The starting design was a minibinder of 65 residues, an extended loop followed by three helices, set against the strands and adjoining loops of a CpXC domain-containing protein from Thermococcus sp. 21S7.

Target sequence: MSSSFVECKILSIKVPVKCLKCGNTFEVDAWIADEQTTEIKDMGPEVQRIIEYDGECPKCGNHLYFEIYSWEYPPGFLEEIEIDHKEGIDFT

Starting binder sequence: RIKERSPGERPPLDEITDPKFAGVPYAYAQGDPALRKEALDRLSESEREEFYQLAFTVMLRQRAQ

A model of the two together, with the target as the first chain:
Amino acid sequence: MSSSFVECKILSIKVPVKCLKCGNTFEVDAWIADEQTTEIKDMGPEVQRIIEYDGECPKCGNHLYFEIYSWEYPPGFLEEIEIDHKEGIDFT
Amino acid sequence: RIKERSPGERPPLDEITDPKFAGVPYAYAQGDPALRKEALDRLSESEREEFYQLAFTVMLRQRAQ
């Protein structure tokens, strides 16, 4: 029976992608590479995360990479994302 | 690293139409974190995790355009 501002239990995020080399579409498991408190507000901390994937297309071996920033406020409540970088893929 | 985000436009989530999330996309559209929390607090933990994944996917598609 404790209140916690860190209540998000998401360990990985499924991301549908398309490989730009061969056109294959599939889903990757992206991971949380970083997590930072950006500000303390009335309902708790605002949390920024970097969601990252680094791998290869299962069909053609093309290198696939992305970094996506997310912001949660209050913790556990996704508010916004931004694509910071991507290589070899589009999002579907 | 810490990235500065722009205040402003809230991504629309109205394509999330599953009845178990009724009212949640509307709360996001209002831009008030308290309304968003109130709407999501009515869901189970597993339903909140499901909505998080759906919202991430929708926002990502919108940002990728």
């Amino acid at each position: 029976m404790s209140s916690s501002f860190v209540e998000c239990k998401i360990l990985s995020i499924k991301v549908p992608v398309k490989c730009l080399k061969c056109g294959n579409t599939f889903e990757v498991d992206a991971w949380i590479a970083d997590e930072q408190t950006t500000e303390i507000k009335d309902m708790g901390p605002e949390v920024q995360r970097i969601i990252e994937y680094d791998g290869e297309c299962p069909k053609c071996g093309n290198h696939l990479y992305f970094e996506i920033y997310s912001w949660e406020y209050p913790p556990g409540f996704l508010e916004e994302i931004e694509i910071d970088h991507k290589e070899g893929i589009d999002f579907t | 690293r810490i990235k500065e985000r722009s205040p402003g436009e809230r991504p629309p989530l109205d394509e999330i139409t599953d009845p178990k999330f009724a009212g949640v996309p509307y709360a996001y559209a209002q831009g008030d974190p308290a309304l968003r929390k109130e709407a999501l607090d009515r869901l189970s933990e597993s339903e909140r995790e499901e909505f998080y994944q759906l919202a991430f996917t929708v926002m990502l598609r919108q940002r990728a355009q």

All structures and outcomes described here were computed, and none was confirmed by experiment.

The binder's opening loop formed backbone hydrogen bonds with target Gln48, while its Lys3 and Arg5 lay against target Trp71 and paired with nearby acidic side chains. The second helix covered target Met43, Tyr73, Pro74 and Phe77. The third helix laid Tyr52, Phe56, Met59 and Leu60 along a hydrophobic surface that included target Ile10, Ile68, Leu78, Ile81 and Phe91. Each variant carried a single replacement and was compared with the incumbent, the best design up to that point.

The first variant changed binder isoleucine 2 to arginine and was predicted to be neutral. In the opening loop, isoleucine had rested against target Gln36. Arginine kept that contact, reached target Thr38 and hydrogen bonded to the backbone of Thr37 and Thr38. The cost of ordering a long, flexible side chain may have offset these additions, and the starting design remained the incumbent.

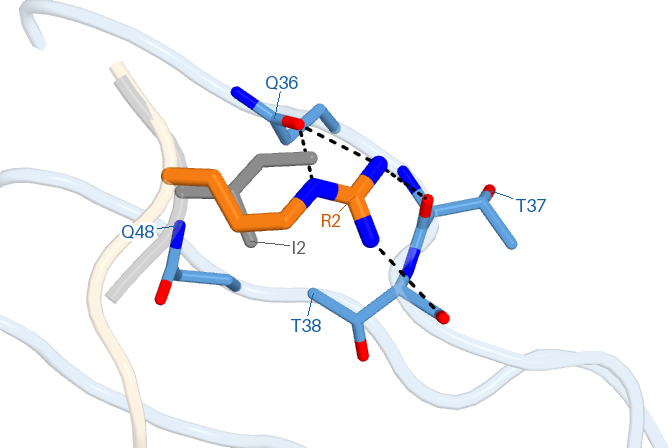
Binder isoleucine 2 to arginine, with the old side chain in gray, the new one in orange, and target Gln36, Thr37, Thr38 and Gln48 in blue. Throughout, dashed lines are the polar contacts of just the one model drawn; only those that persist from model to model count as bonds in the text.

Further along the binder's loop, changing arginine 10 to histidine made no appreciable difference in silico. Arginine had formed a salt bridge with target Glu79, whereas the shorter, mostly uncharged histidine found no lasting partner. That bridge apparently contributed little, and the replacement was not kept.

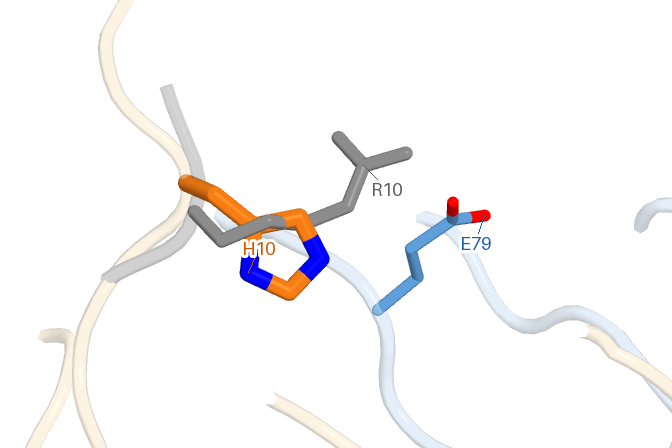
Binder arginine 10 to histidine, shown with target Glu79.

The replacement of binder isoleucine 2 to glutamine was expected neither to help nor to hurt. The new amide hydrogen bonded to target Gln36, against which isoleucine had only packed. Since hydrophobic, charged and neutral polar residues all fared alike, this position appeared permissive. Isoleucine stayed.

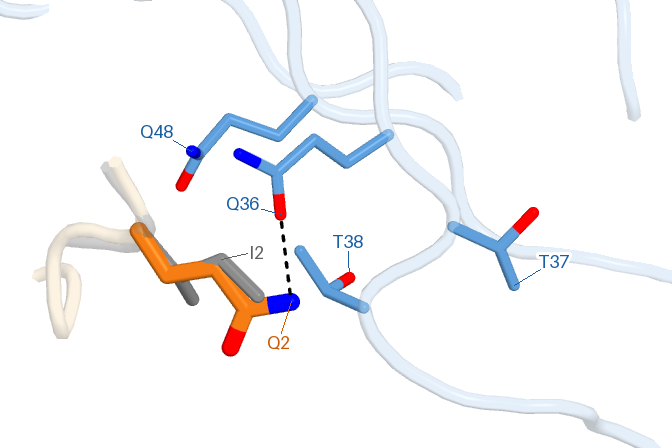
Binder isoleucine 2 to glutamine, beside target Gln36, Thr37, Thr38 and Gln48.

In the binder's second helix, changing lysine 37 to methionine gave a variant that outperformed the incumbent in silico. Both side chains lay against target Met43 and Pro74. These partners are nonpolar, so methionine plausibly suited them by offering a similar reach without a charge that needs water around it. Contacts also shifted elsewhere, with binder Ile2 moving from target Gln36 to Thr38. Met37 was carried forward.

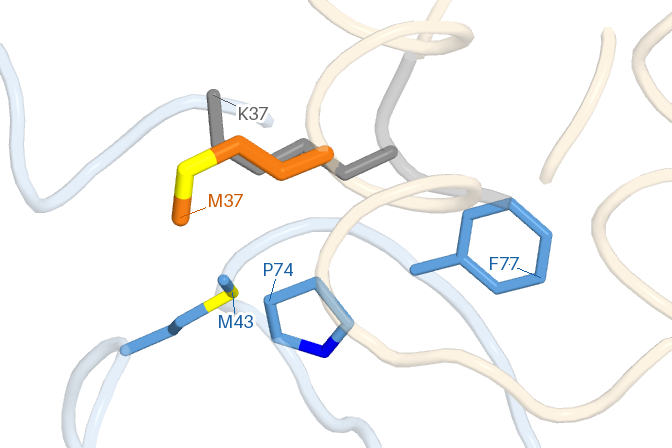
Binder lysine 37 to methionine, with target Met43, Pro74 and Phe77.

Changing lysine 3 to glutamine in the binder's opening loop was predicted to be deleterious. Glutamine preserved the backbone hydrogen bond to target Gln48 and the packing against Tyr69 and Trp71, and it hydrogen bonded to Glu82. It could not, however, sustain the salt bridge with target Asp84. A positive charge seemed valuable beside this acidic patch, and Lys3 was retained.

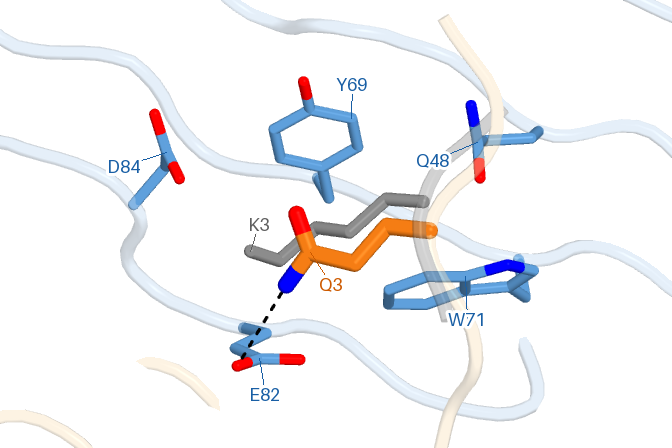
Binder lysine 3 to glutamine, among target Gln48, Tyr69, Trp71, Glu82 and Asp84.

The neighboring replacement, binder glutamate 4 to proline, underperformed in silico and was dropped. Glutamate had only grazed target Glu82, and proline made similarly faint contact with Glu82 and Trp71. Nearby, however, binder Ser6 lost its backbone hydrogen bond to target Glu82. Proline restricts backbone geometry and may have kept the loop from lying comfortably along the target strand.

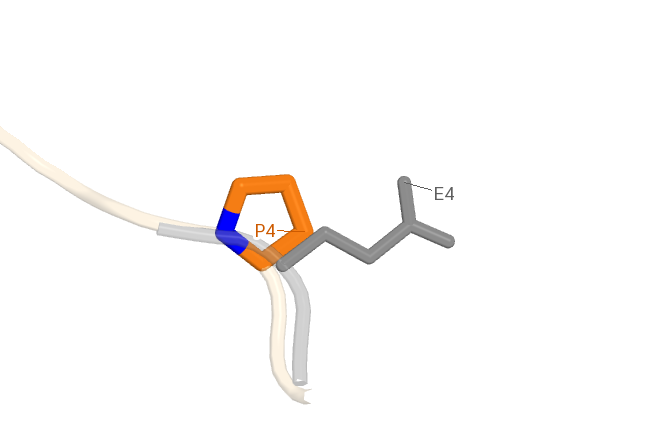
Binder glutamate 4 to proline, with no target residue near enough to be drawn.

On the binder's third helix, leucine 60 to alanine was expected to hurt. Leucine had nestled among target Ile68, Ile81, Ile83 and Phe91, but the methyl group of alanine reached only Phe91. The shorter side chain probably left this hydrophobic site underfilled, and the incumbent stood.

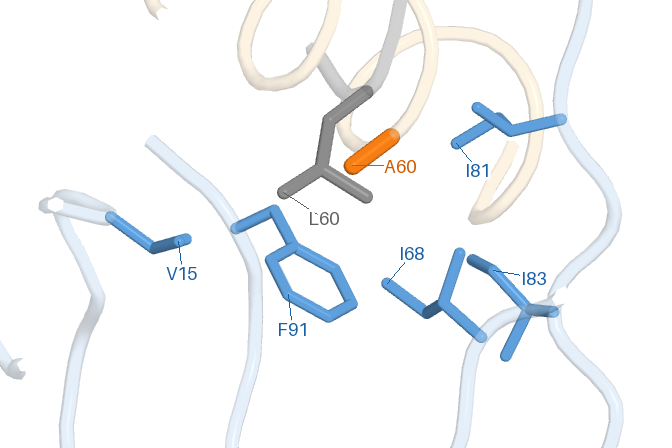
Binder leucine 60 to alanine, with target Val15, Ile68, Ile81, Ile83 and Phe91.

A variant changing proline 33 to phenylalanine, in the binder's second helix, was predicted to be strongly deleterious. In the incumbent, proline touched target Met43 and Tyr73. Phenylalanine kept both and added Pro74, but binder Arg36 lost its own contact with Pro74 and its salt bridge to target Glu79. The bulky ring may have disturbed the seating of the helix.

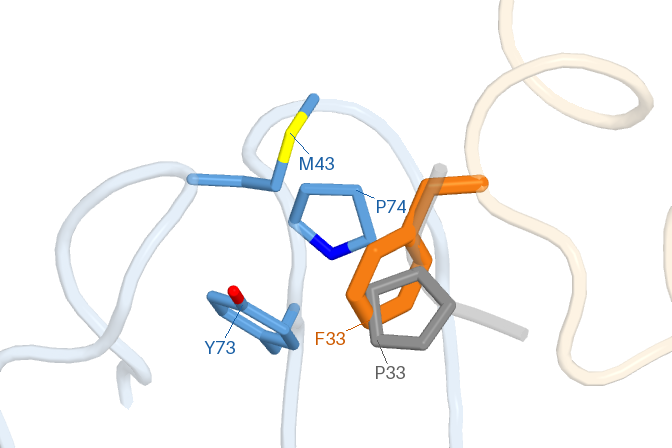
Binder proline 33 to phenylalanine, beside target Met43, Tyr73 and Pro74.

At the same binder position, proline 33 to leucine underperformed by a wide margin in silico. Leucine also reached target Pro74 in addition to Met43 and Tyr73, and binder Arg36 again lost contact with Pro74. The similar results for an aromatic and an aliphatic residue suggested that the compact shape or rigid backbone of proline mattered more than extra hydrophobic surface. Pro33 stayed in place.

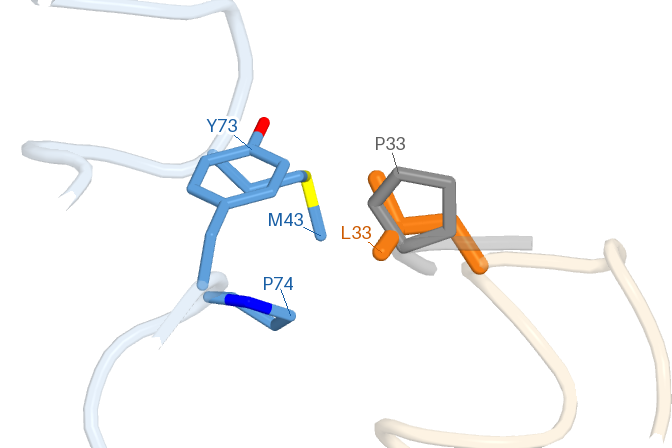
Binder proline 33 to leucine, beside target Met43, Tyr73 and Pro74.

In the binder's first helix, the replacement of proline 25 to valine was predicted to be beneficial. Neither residue made persistent contact with the target. Close by, binder Tyr28 gained a hydrogen bond to the backbone of target Glu79, and binder Val24 drew away from target Phe77. The benefit was presumably indirect, perhaps because valine restored a backbone amide hydrogen and let the helix settle differently. The new incumbent carried Val25 and Met37.

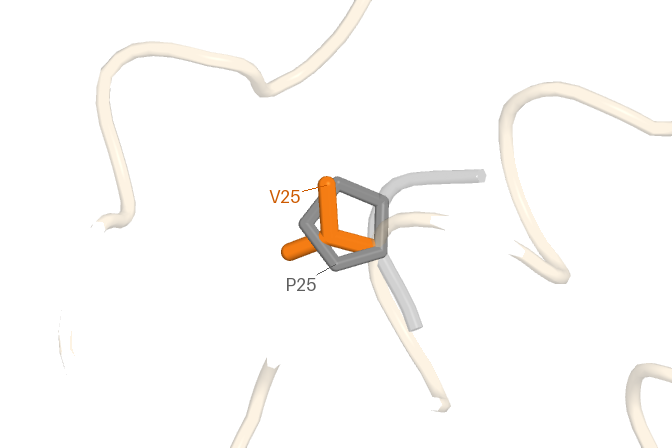
Binder proline 25 to valine, with no target residue close enough to show.

Near the end of the binder's third helix, alanine 64 to tyrosine was expected to hurt. Alanine had fitted against target Phe91, whereas tyrosine lay against Ile83 instead. Farther away, binder Tyr28 lost its contacts with target Glu79. The large ring may not have fitted where the methyl group had sat, and alanine was kept.

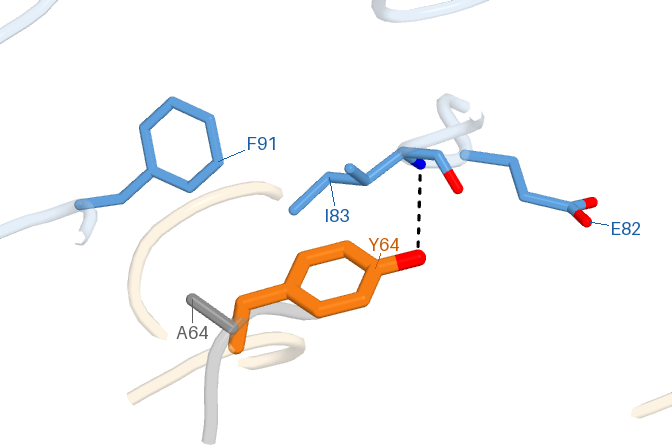
Binder alanine 64 to tyrosine, with target Glu82, Ile83 and Phe91.

Changing arginine 1 to glutamine at the binder's amino terminus left the prediction essentially unchanged. Arginine had made a backbone hydrogen bond to target Gln48, while glutamine merely brushed target Asp34, Gln48 and Tyr69. Chain ends are often mobile, which could explain why loosening this one mattered so little. The incumbent was retained.

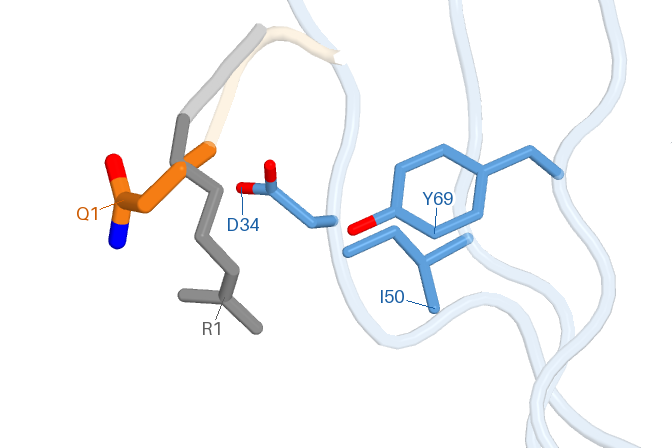
Binder arginine 1 to glutamine, near target Asp34, Ile50 and Tyr69.

The replacement of tyrosine 28 to alanine, in the binder's first helix, was predicted to be neutral. Tyrosine had leaned on target Phe77 and Glu79 and hydrogen bonded to the Glu79 backbone. Alanine kept only Phe77, which binder Val24 now touched again, possibly in compensation. The variant was not adopted, but it cast doubt on the Tyr28 hydrogen bond as the source of the benefit from Val25.

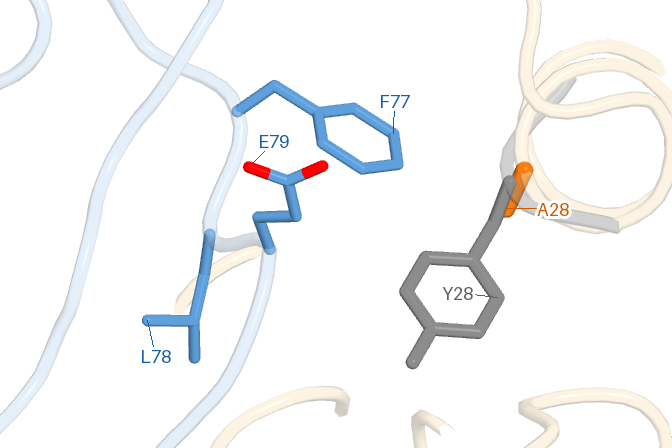
Binder tyrosine 28 to alanine, with target Phe77, Leu78 and Glu79.

On the binder's third helix, tyrosine 52 to lysine performed about as well as the incumbent in silico. Tyrosine had covered target Cys8, Ile10, Ile13, Glu72 and Leu78, with hydrogen bonds to Ser70 and Glu72. Lysine exchanged all of this for a salt bridge with target Glu72. The charge pairing may have made up for the lost packing, although the contacts alone would have suggested a setback. Tyr52 remained.

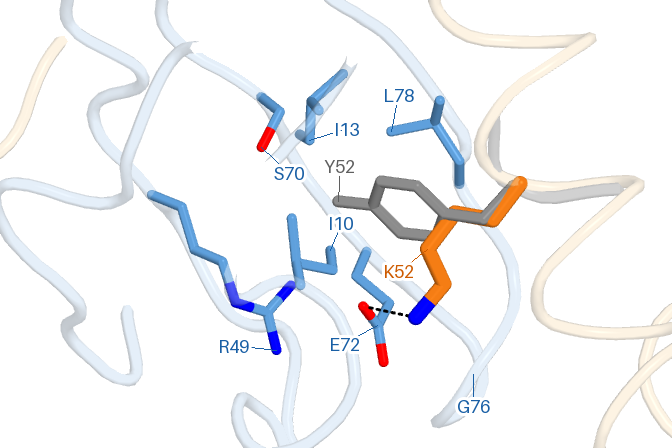
Binder tyrosine 52 to lysine, among target residues including Ile10, Ile13, Ser70, Glu72 and Leu78.

A variant changing leucine 40 to methionine, in the binder's second helix, underperformed in silico. The branched leucine had touched target Val6, Gly76 and Phe77, but the unbranched methionine held only Phe77. Binder Lys3 also lost a salt bridge with target Glu82. Both side chains are hydrophobic and similar in size, so shape was the likely difference, and leucine was kept.

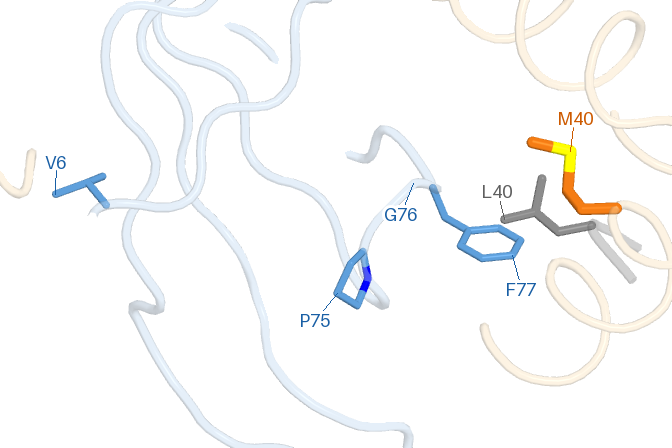
Binder leucine 40 to methionine, with target Val6, Pro75, Gly76 and Phe77.

Changing binder leucine 60 to arginine was expected to hurt severely. Arginine still touched target Ile68 and Phe91, but it left Ile81 and Ile83 for Val15 and Pro16 and hydrogen bonded to the Thr92 backbone. Binder Arg10 also lost its salt bridges to target Glu79 and Glu80. Bringing a charge into a hydrophobic site, on top of the lost packing, probably explained why the penalty was so large.

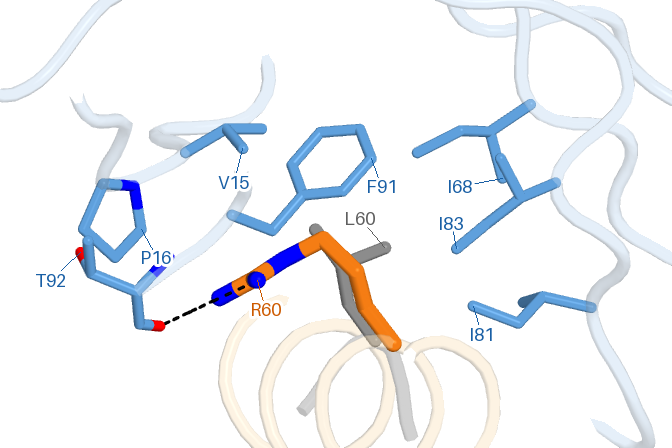
Binder leucine 60 to arginine, with target Val15, Pro16, Ile68, Ile81, Ile83, Phe91 and Thr92.

The replacement of binder leucine 60 to tyrosine was predicted to be deleterious. The ring spread over target Val15, Pro16, Ile68, Ile83 and Phe91, and tyrosine hydrogen bonded to the Pro16 backbone. Yet contact with target Ile81 disappeared, as it had with alanine and arginine, and binder Phe56 parted from target Leu78. The site seemed to favor the particular fit of leucine over broader coverage, and Leu60 stayed.

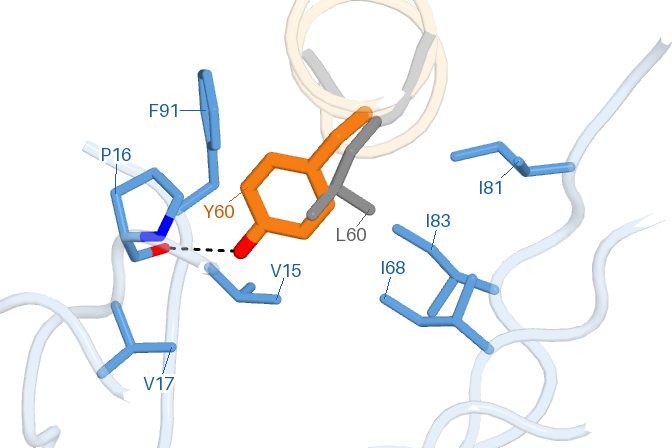
Binder leucine 60 to tyrosine, among target residues including Val15, Pro16, Ile68, Ile81, Ile83 and Phe91.

Elsewhere on the binder's third helix, alanine 55 to serine had no clear computed effect. Both small residues sat at the fringe of target Leu78, where an added hydroxyl apparently had little to gain or disturb. The incumbent was unchanged.

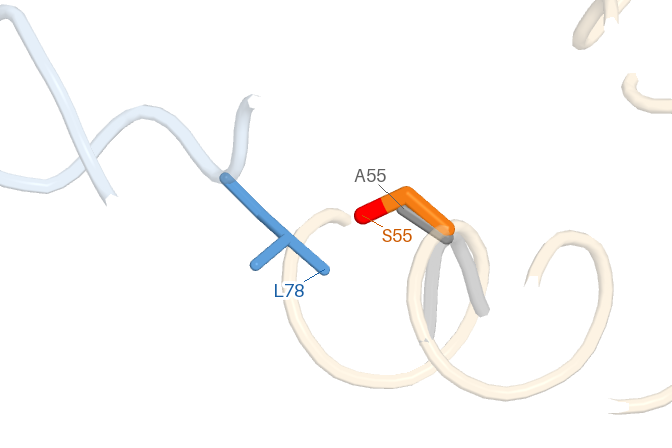
Binder alanine 55 to serine, near target Leu78.

In the binder's opening loop, changing proline 11 to valine outperformed the incumbent in silico. Neither residue had a stable partner on the target, and the adjacent binder Arg10 lost its packing against target Glu79 and its salt bridges with Glu79 and Glu80. The contacts did not explain the gain, although a less constrained loop was one possible cause. Val11 was carried forward.

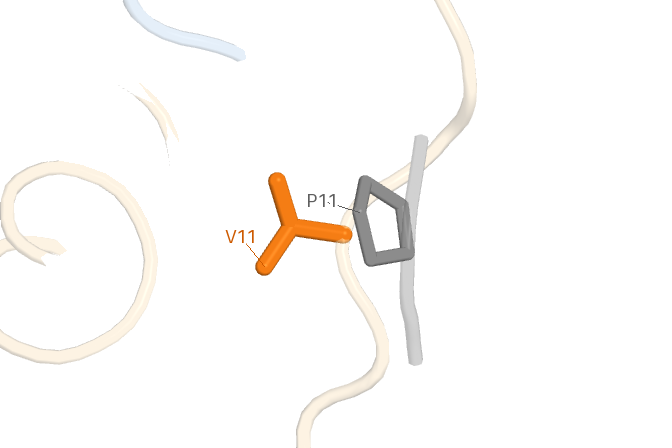
Binder proline 11 to valine, with no target residue near enough to appear.

This variant was the best design overall. It combined lysine 37 to methionine, proline 25 to valine and proline 11 to valine, and it far outperformed the starting design in silico, with a confidently predicted interface.

Final binder sequence: RIKERSPGERVPLDEITDPKFAGVVYAYAQGDPALRMEALDRLSESEREEFYQLAFTVMLRQRAQ

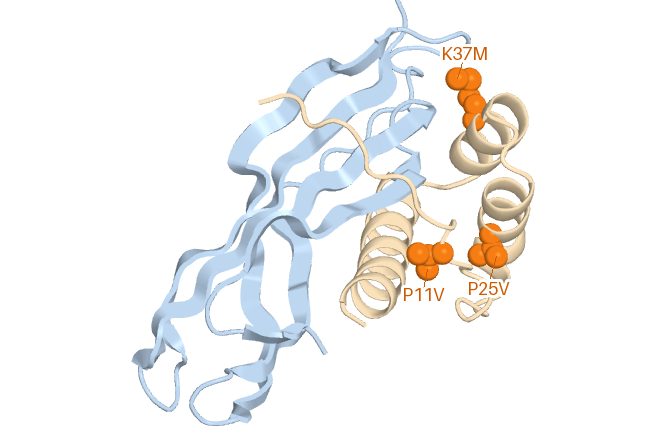
The final complex, with the target in pale blue, the binder in pale orange and the side chains that differ from the start as orange spheres.

Taken together, the predictions favored a binder with closely fitted hydrophobic side chains on its helices and positive charge on its opening loop. On the third helix, Phe56, Met59 and Leu60 covered the surface around target Ile81, although only Leu60 among them was varied. Leucine was preferred there to smaller, aromatic and especially charged alternatives, and a small alanine at position 64 suited target Phe91. On the second helix, the preferred residues were a compact proline at 33, an uncharged methionine at 37 against target Met43 and Pro74, and a branched leucine at 40. In the loop, lysine was favored at position 3 beside target Glu82 and Asp84, while the untested Arg5 paired with target Glu46, Glu79 and Glu80.

Binder positions 1, 2, 10, 28, 52 and 55 tolerated the replacements tried, and valine was preferred to proline at 11 and 25, away from direct contact. The changes to avoid, by these predictions, were proline at 4, loss of the charge at 3, bulk at 33 or 64, and giving up the leucine at 40 or 60, even when the substitute reached new parts of the target.